Student: What is the starting design, and how does it sit on its target?

The target is a restriction endonuclease type IV Mrr domain-containing protein: MRNSSESKEHAELINMMVRHFIGQGARNVRADISGVTTPDVIHGTKQDHVPDLTVDKNGTRIILEAETSSTISDSHTASQWSLFSDAAQKAGGEFHVVVPKGYRGEAQQRATALAIKVHTIWTLS

The binder is a nanobody, numbered sequentially like the target: QVQLQESGGGLVQPGGSLRLSCAASGSAVSIMDMGWYRQPPGKQREWVATIFSGGTTNYADSVKGRFAISRDNAKNTVYLQMNDLKPEDTAVYYCNADYKPELSWGQGTQVTVSS

Predicted structure:
Amino acid sequence: MRNSSESKEHAELINMMVRHFIGQGARNVRADISGVTTPDVIHGTKQDHVPDLTVDKNGTRIILEAETSSTISDSHTASQWSLFSDAAQKAGGEFHVVVPKGYRGEAQQRATALAIKVHTIWTLS
Amino acid sequence: QVQLQESGGGLVQPGGSLRLSCAASGSAVSIMDMGWYRQPPGKQREWVATIFSGGTTNYADSVKGRFAISRDNAKNTVYLQMNDLKPEDTAVYYCNADYKPELSWGQGTQVTVSS
């Protein structure tokens, strides 16, 4: 799945988004990083997934997934994004993705190919 | 794309003051949400203050009444005025800018509060 270097990159993407959302006044921040409450499982028809990050911002639930440069095209990523996009829409919330600088275009192409809605594809620079 | 340069860090005695600057290029500070964060030695980065594009400000409890965030649109710069500094304020201070979908971080400026 991910090697040690990719795990650090993935965790850093999550960590920076957590810090940003806190600074934006978000509440109920949950994330797959040390020292933060893990997000709740989202149940799918074929497979369950745990998002990397969930927050409540201005009354809106945001489900956010972090992808490294090497994971955007994975079949596991397709399963996660499809589930989280659907869950967000049904709850009146938003599905977001964060990727490294330079990979926003690849992530957008993946969302289009999957026919799913991603409210915001963040890049960190 | 948005680029940020922090400056103004240094060594200061307890009770002293510093003003940090975050100079932005690539977009106007008036249309971005911008913030200050800090990373104390051996700890994770923590939020300090935010100035929203509309001009509203918010602060972490630990700095309320001592720190003030502001902006100068003509110089395209955001400031953090830090008063009554304490040893626990020692950290690398970073600014960020939310120019959705781009989130930019500066490289940081060191603040050391020590006698």
């Amino acid at each position: 799945m991910r090697n040690s270097s990719e795990s650090k990159e993935h965790a850093e993407l999550i960590n920076m988004m957590v810090r940003h959302f806190i600074g934006q006044g978000a509440r109920n921040v949950r994330a797959d990083i040390s020292g933060v409450t893990t997000p709740d499982v989202i149940h799918g028809t074929k497979q369950d997934h745990v998002p990397d990050l969930t927050v409540d911002k201005n009354g809106t639930r945001i489900i956010l997934e972090a992808e490294t440069s090497s994971t955007i095209s994975d079949s596991h990523t397709a399963s996660q994004w499809s589930l989280f996009s659907d869950a967000a829409q049904k709850a009146g919330g938003e599905f977001h993705v964060v990727v490294p600088k330079g990979y926003r275009g690849e992530a957008q192409q993946r969302a289009t190919a999957l026919a799913i809605k991603v409210h915001t594809i963040w890049t960190l620079s | 794309q948005v680029q940020l340069q922090e400056s103004g860090g240094g060594l200061v005695q307890p009770g002293g003051s510093l003003r940090l600057s975050c100079a932005a290029s690539g977009s106007a500070v008036s249309i971005m949400d911008m913030g200050w964060y800090r990373q104390p030695p051996g700890k994770q980065r923590e939020w300090v203050a935010t100035i929203f594009s509309g001009g509203t400000t918010n602060y972490a409890d630990s700095v309320k009444g001592r720190f003030a965030i502001s902006r100068d649109n003509a110089k395209n710069t955001v400031y953090l005025q830090m008063n009554d500094l304490k040893p626990e304020d020692t950290a690398v201070y970073y600014c960020n800018a939310d120019y959705k979908p781009e989130l930019s971080w500066g490289q940081g400026t060191q603040v050391t509060v020590s006698s």

Tutor: Every structure and outcome here is a computational estimate, not a measurement. The binder's CDR3 runs along a target strand, its backbone hydrogen-bonding to Thr123 and to Ser125 just beyond. It also reaches His20 on a target helix spanning Asn15 to Gln24, which the binder's framework, CDR1 and CDR2 help cover.

Student: In the first trial, would Pro101 to Ile, in CDR3, compromise the binder's hold?

Tutor: Yes, severely, as predicted: no reliable pose emerges. Pro101 rests against target Arg104 and makes a backbone hydrogen bond to Thr123. Branched Ile may fit poorly where the compact ring sits. The start remains the incumbent, our best design so far.

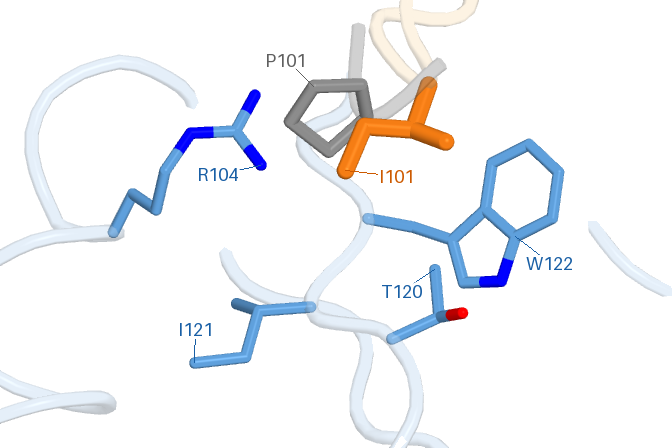
Pro101 to Ile near target Arg104 and Trp122, with the old side chain gray, the new one orange and target residues blue. Each close-up shows one of several predicted models, with close polar atoms joined by dashes; a bond that most other predictions lack is treated as absent in the text.

Student: Do Asp98 to Asn and Leu103 to Ile, both in CDR3, make a better or worse binder?

Tutor: A better one, by prediction, and both carry forward. Ile103 keeps Leu's contacts with target His20 and Leu124 and adds Met17 and Trp122, suggesting a fuller fit between helix and strand. Binder Pro101 also gains Trp122, while binder positions 96 and 98 lose their hydrogen bonds to His20. This trial alone cannot divide the credit.

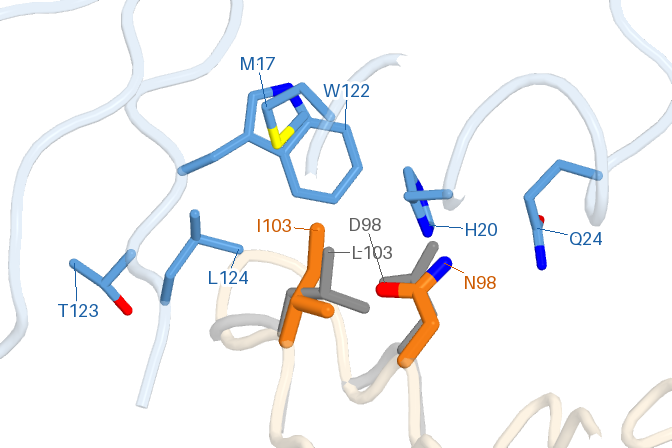
Leu103 to Ile and Asp98 to Asn beside target Met17, His20, Trp122 and Leu124.

Student: Can I order Ile103 to Phe without worrying about losing binding?

Tutor: No, predicted binding drops sharply, with no dependable pose. Ile103 nestles among target Met17, His20, Trp122 and Leu124, where a rigid aromatic ring is probably too bulky.

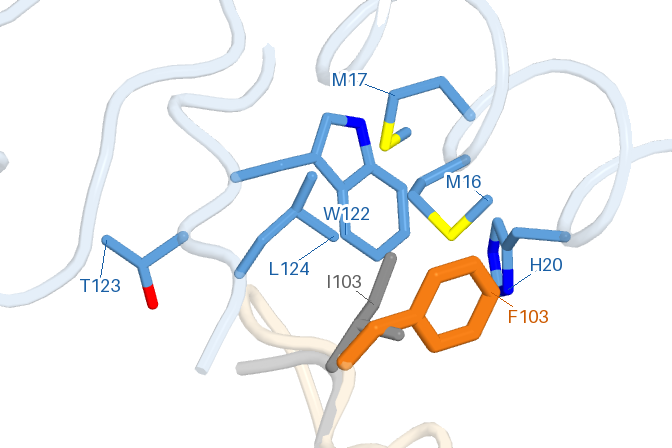
Ile103 to Phe, overlaid on the earlier pose, near target Met17, His20 and Trp122.

Student: Summarise the binding consequence of returning Ile103 to Leu.

Tutor: Reduced predicted binding, so Ile stays. Leu touches the same target residues, but binder Pro101 loses its contact with target Trp122. In this setting, Ile's shape may seat the neighbouring loop better.

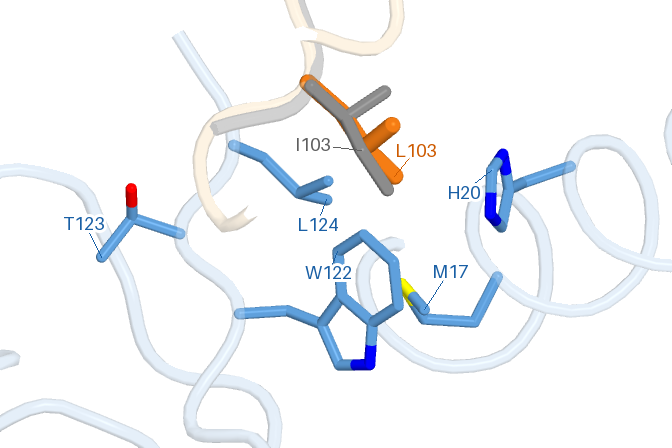
Ile103 to Leu among target Met17, His20, Trp122 and Leu124.

Student: What verdict would you give Glu102 to Ser, in CDR3?

Tutor: Strongly unfavourable; predicted binding falls and the pose becomes uncertain. Glu102 only grazes target Thr123 and Ser125, so its contacts do not explain the loss.

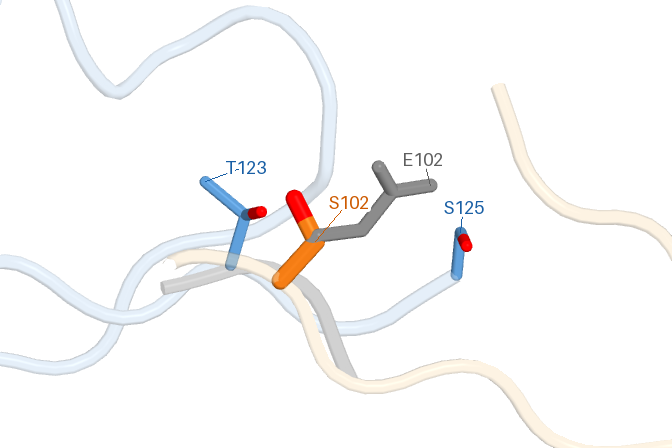
Glu102 to Ser, overlaid on the earlier pose, beside target Thr123 and Ser125.

Student: Explain what Ile103 to Ala does to binding.

Tutor: It greatly impairs predicted binding, leaving no credible pose. A lone methyl group probably cannot fill the space Ile occupies between the target's helix and strand.

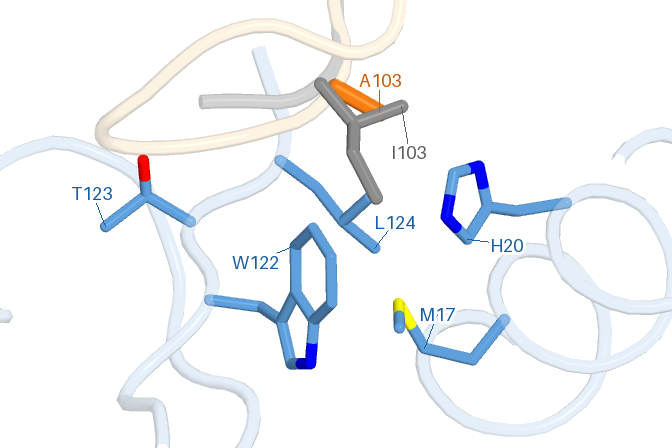
Ile103 to Ala, overlaid on the earlier pose, near target Met17, His20 and Leu124.

Student: Would Phe52 to Leu in CDR2, together with Pro101 to Gly, compromise the hold?

Tutor: Yes, the predicted hold is far weaker, with no settled pose. In the incumbent, Phe52 lies against target Gln24, and Pro101 against target Arg104 and Trp122. Both mutations remove a ring, and Gly adds flexibility, but their effects cannot be separated here.

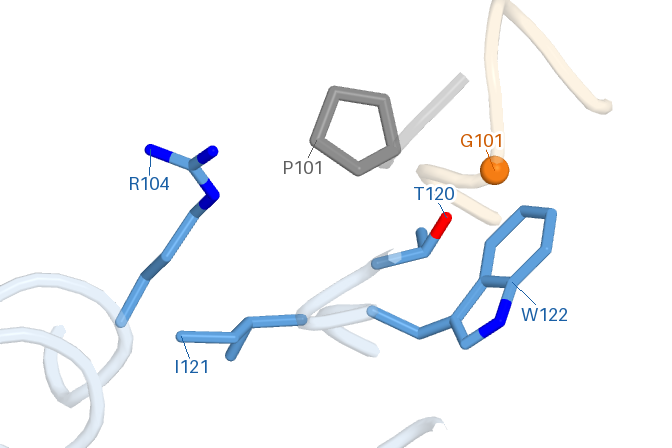
Pro101 to Gly, overlaid on the earlier pose, near target Arg104 and Trp122.

Student: Does Pro101 to Tyr make a better or worse binder?

Tutor: A better one, as modelled, and the new incumbent. Tyr101 gives up target Arg104 but covers Thr120 and Trp122, keeping the backbone bond to Thr123. Its broad ring plausibly suits that strand surface, which binder Lys100 now leaves. Binder Ile103 gains a further hydrogen bond to target Ser125 as binder Trp105 loses one.

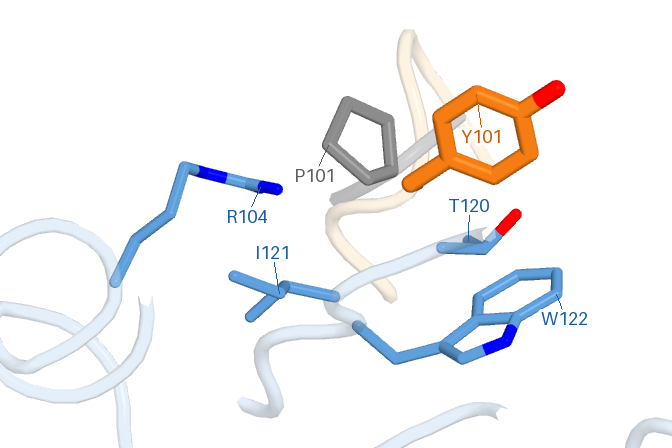
Pro101 to Tyr beside target Arg104, Thr120 and Trp122.

Student: With Tyr101 present, can I order Ile103 to Leu without losing binding?

Tutor: Yes, predicted binding holds steady, though the incumbent keeps Ile. Leu makes the same contacts, and binder Asn98 picks up target Trp122. Perhaps Tyr101 holds Trp122 well enough that Ile's earlier advantage disappears.

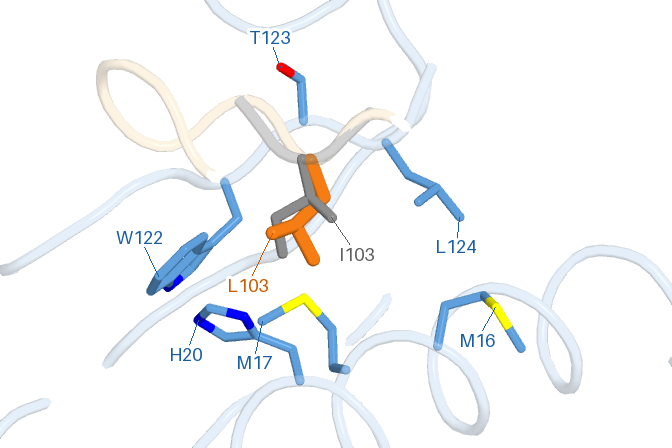
Ile103 to Leu beside target Met16, Met17, His20 and Trp122.

Student: Summarise the consequence of returning Asn98 to Asp.

Tutor: Enhanced predicted binding, so Asp joins the incumbent. Asn only rests against target His20, whereas Asp also hydrogen-bonds to it, and binder Asn96 regains its own bond to His20. A carboxylate is a strong acceptor, which probably suits the histidine. This suggests the earlier paired gain came from Ile103.

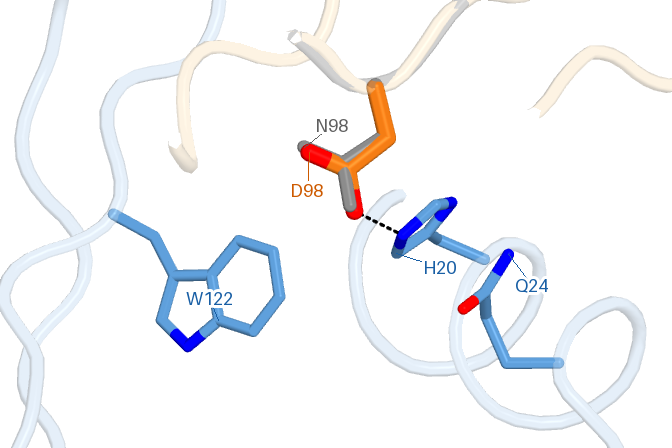
Asn98 to Asp near target His20, Gln24 and Trp122.

Student: What is your verdict on Ile103 to Gln with Ser104 to Lys, its CDR3 neighbour?

Tutor: Strongly unfavourable in the prediction, with no trustworthy pose. Gln would put a polar amide in Ile's largely hydrophobic site, and Lys replaces the hydroxyl that bonds to target Ser125. Either or both could be responsible.

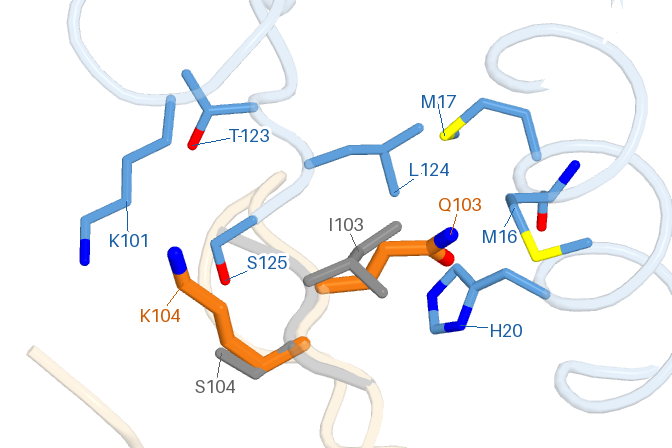
Ile103 to Gln and Ser104 to Lys, overlaid on the earlier pose, near target His20, Leu124 and Ser125.

Student: Explain what Tyr101 to Phe does.

Tutor: It leaves predicted binding about unchanged, and Tyr stays. Phe covers target Thr120 and Trp122 and keeps the backbone bond to Thr123, so the ring appears to matter more than the hydroxyl.

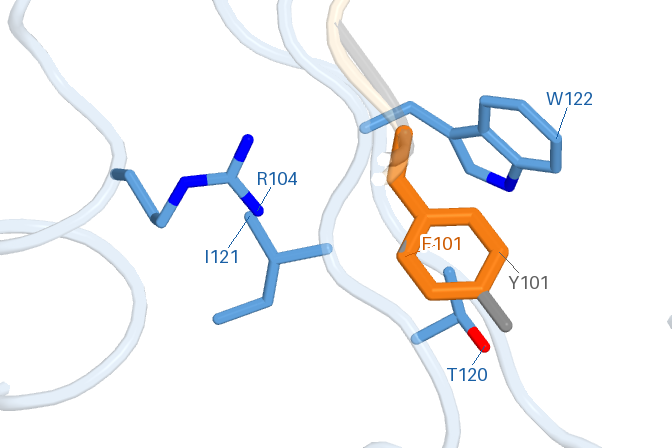
Tyr101 to Phe beside target Thr120 and Trp122.

Student: Would Ile103 to Thr compromise the hold?

Tutor: Yes, predicted binding is far worse. The binder adopts a different pose, with Thr103 away from Ile's site and just brushing target Arg27. Thr branches like Ile but is smaller and polar, so branching alone seems insufficient.

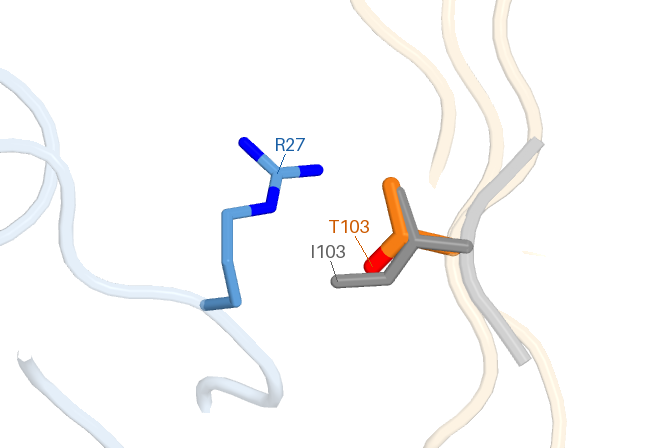
Ile103 to Thr near target Arg27, with the old binder overlaid on the new pose.

Student: Does Ser104 to Leu make a better or worse binder?

Tutor: A worse one, by prediction. Leu cannot make Ser's side-chain hydrogen bond to target Ser125 and hardly reaches that residue. Binder Ile103 also loses one bond to Ser125, and binder Gln1 stops resting on target Lys101. A new bond from binder Glu102 to Ser125 apparently does not compensate.

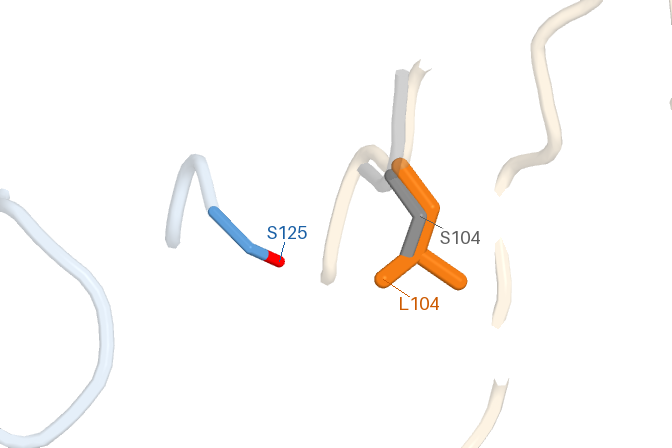
Ser104 to Leu beside target Ser125.

Student: Can I order Tyr101 to Gly without losing binding?

Tutor: No, predicted binding falls steeply. The backbone bond to target Thr123 survives, but the contacts with Thr120 and Trp122 vanish. Backbone pairing here seems to need support from a side chain.

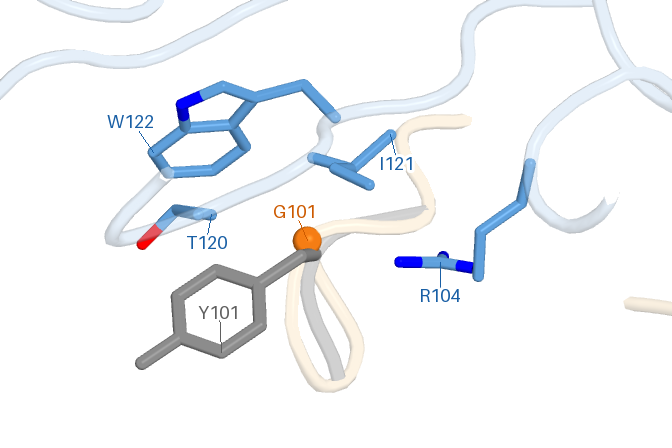
Tyr101 to Gly beside target Thr120 and Trp122.

Student: Summarise the consequence of Phe52 to Gln.

Tutor: Greatly reduced predicted binding. Phe lies against target Gln24, while the replacement makes no lasting contact. Hydrogen bonds from binder Asp33 to target Gln24 and binder Asn96 to target His20 also go, so the ring may steady the surrounding polar contacts.

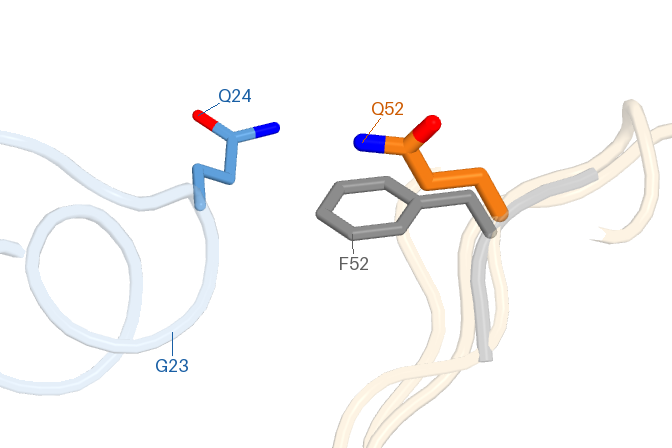
Phe52 to Gln near target Gly23 and Gln24.

Student: What verdict would you give Tyr101 to Lys with Ser104 to Ala?

Tutor: Unfavourable; predicted binding goes down. Lys101 still touches target Thr120 and Trp122 and bonds to Thr123 through its backbone, but offers no flat ring. Ala104 loses the hydrogen bond to target Ser125. Either mutation might contribute.

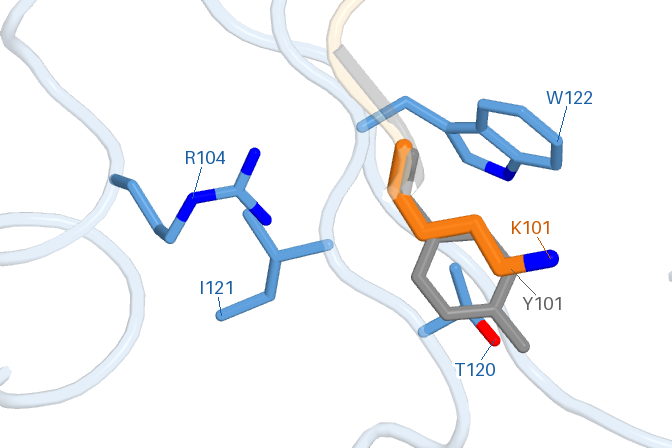
Tyr101 to Lys beside target Thr120 and Trp122.

Student: Which design is best overall?

Tutor: The incumbent, which differs from the start by Pro101 to Tyr and Leu103 to Ile. It is predicted to bind far better, with a confidently modelled interface.

Its sequence is: QVQLQESGGGLVQPGGSLRLSCAASGSAVSIMDMGWYRQPPGKQREWVATIFSGGTTNYADSVKGRFAISRDNAKNTVYLQMNDLKPEDTAVYYCNADYKYEISWGQGTQVTVSS

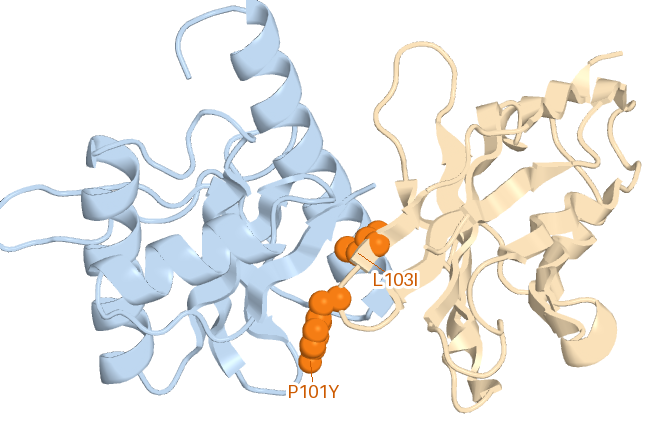
The whole final complex, with the target pale blue, the binder pale orange and the changed side chains as orange spheres.

Student: What does this target want from a binder?

Tutor: The predictions favour a CDR3 whose backbone pairs with target Thr123 and Ser125, supported by well-fitted side chains. Binder position 103 needs a medium-sized aliphatic residue among target Met17, His20, Trp122 and Leu124: Ile, or equally Leu when Tyr101 is present. Position 101 does best with Tyr or Phe over target Thr120 and Trp122.

Around that core, they favour binder Asp98 bonding to target His20, Ser104 bonding to target Ser125, and Phe52 against target Gln24. The framework contacts along the helix go untested by mutation.

They argue against Ala, Thr or Phe at binder position 103, Gly or Ile at 101, Leu at 104 and Gln at 52. Glu102 is also worth keeping, since Ser there fares badly despite how little of the target Glu touches.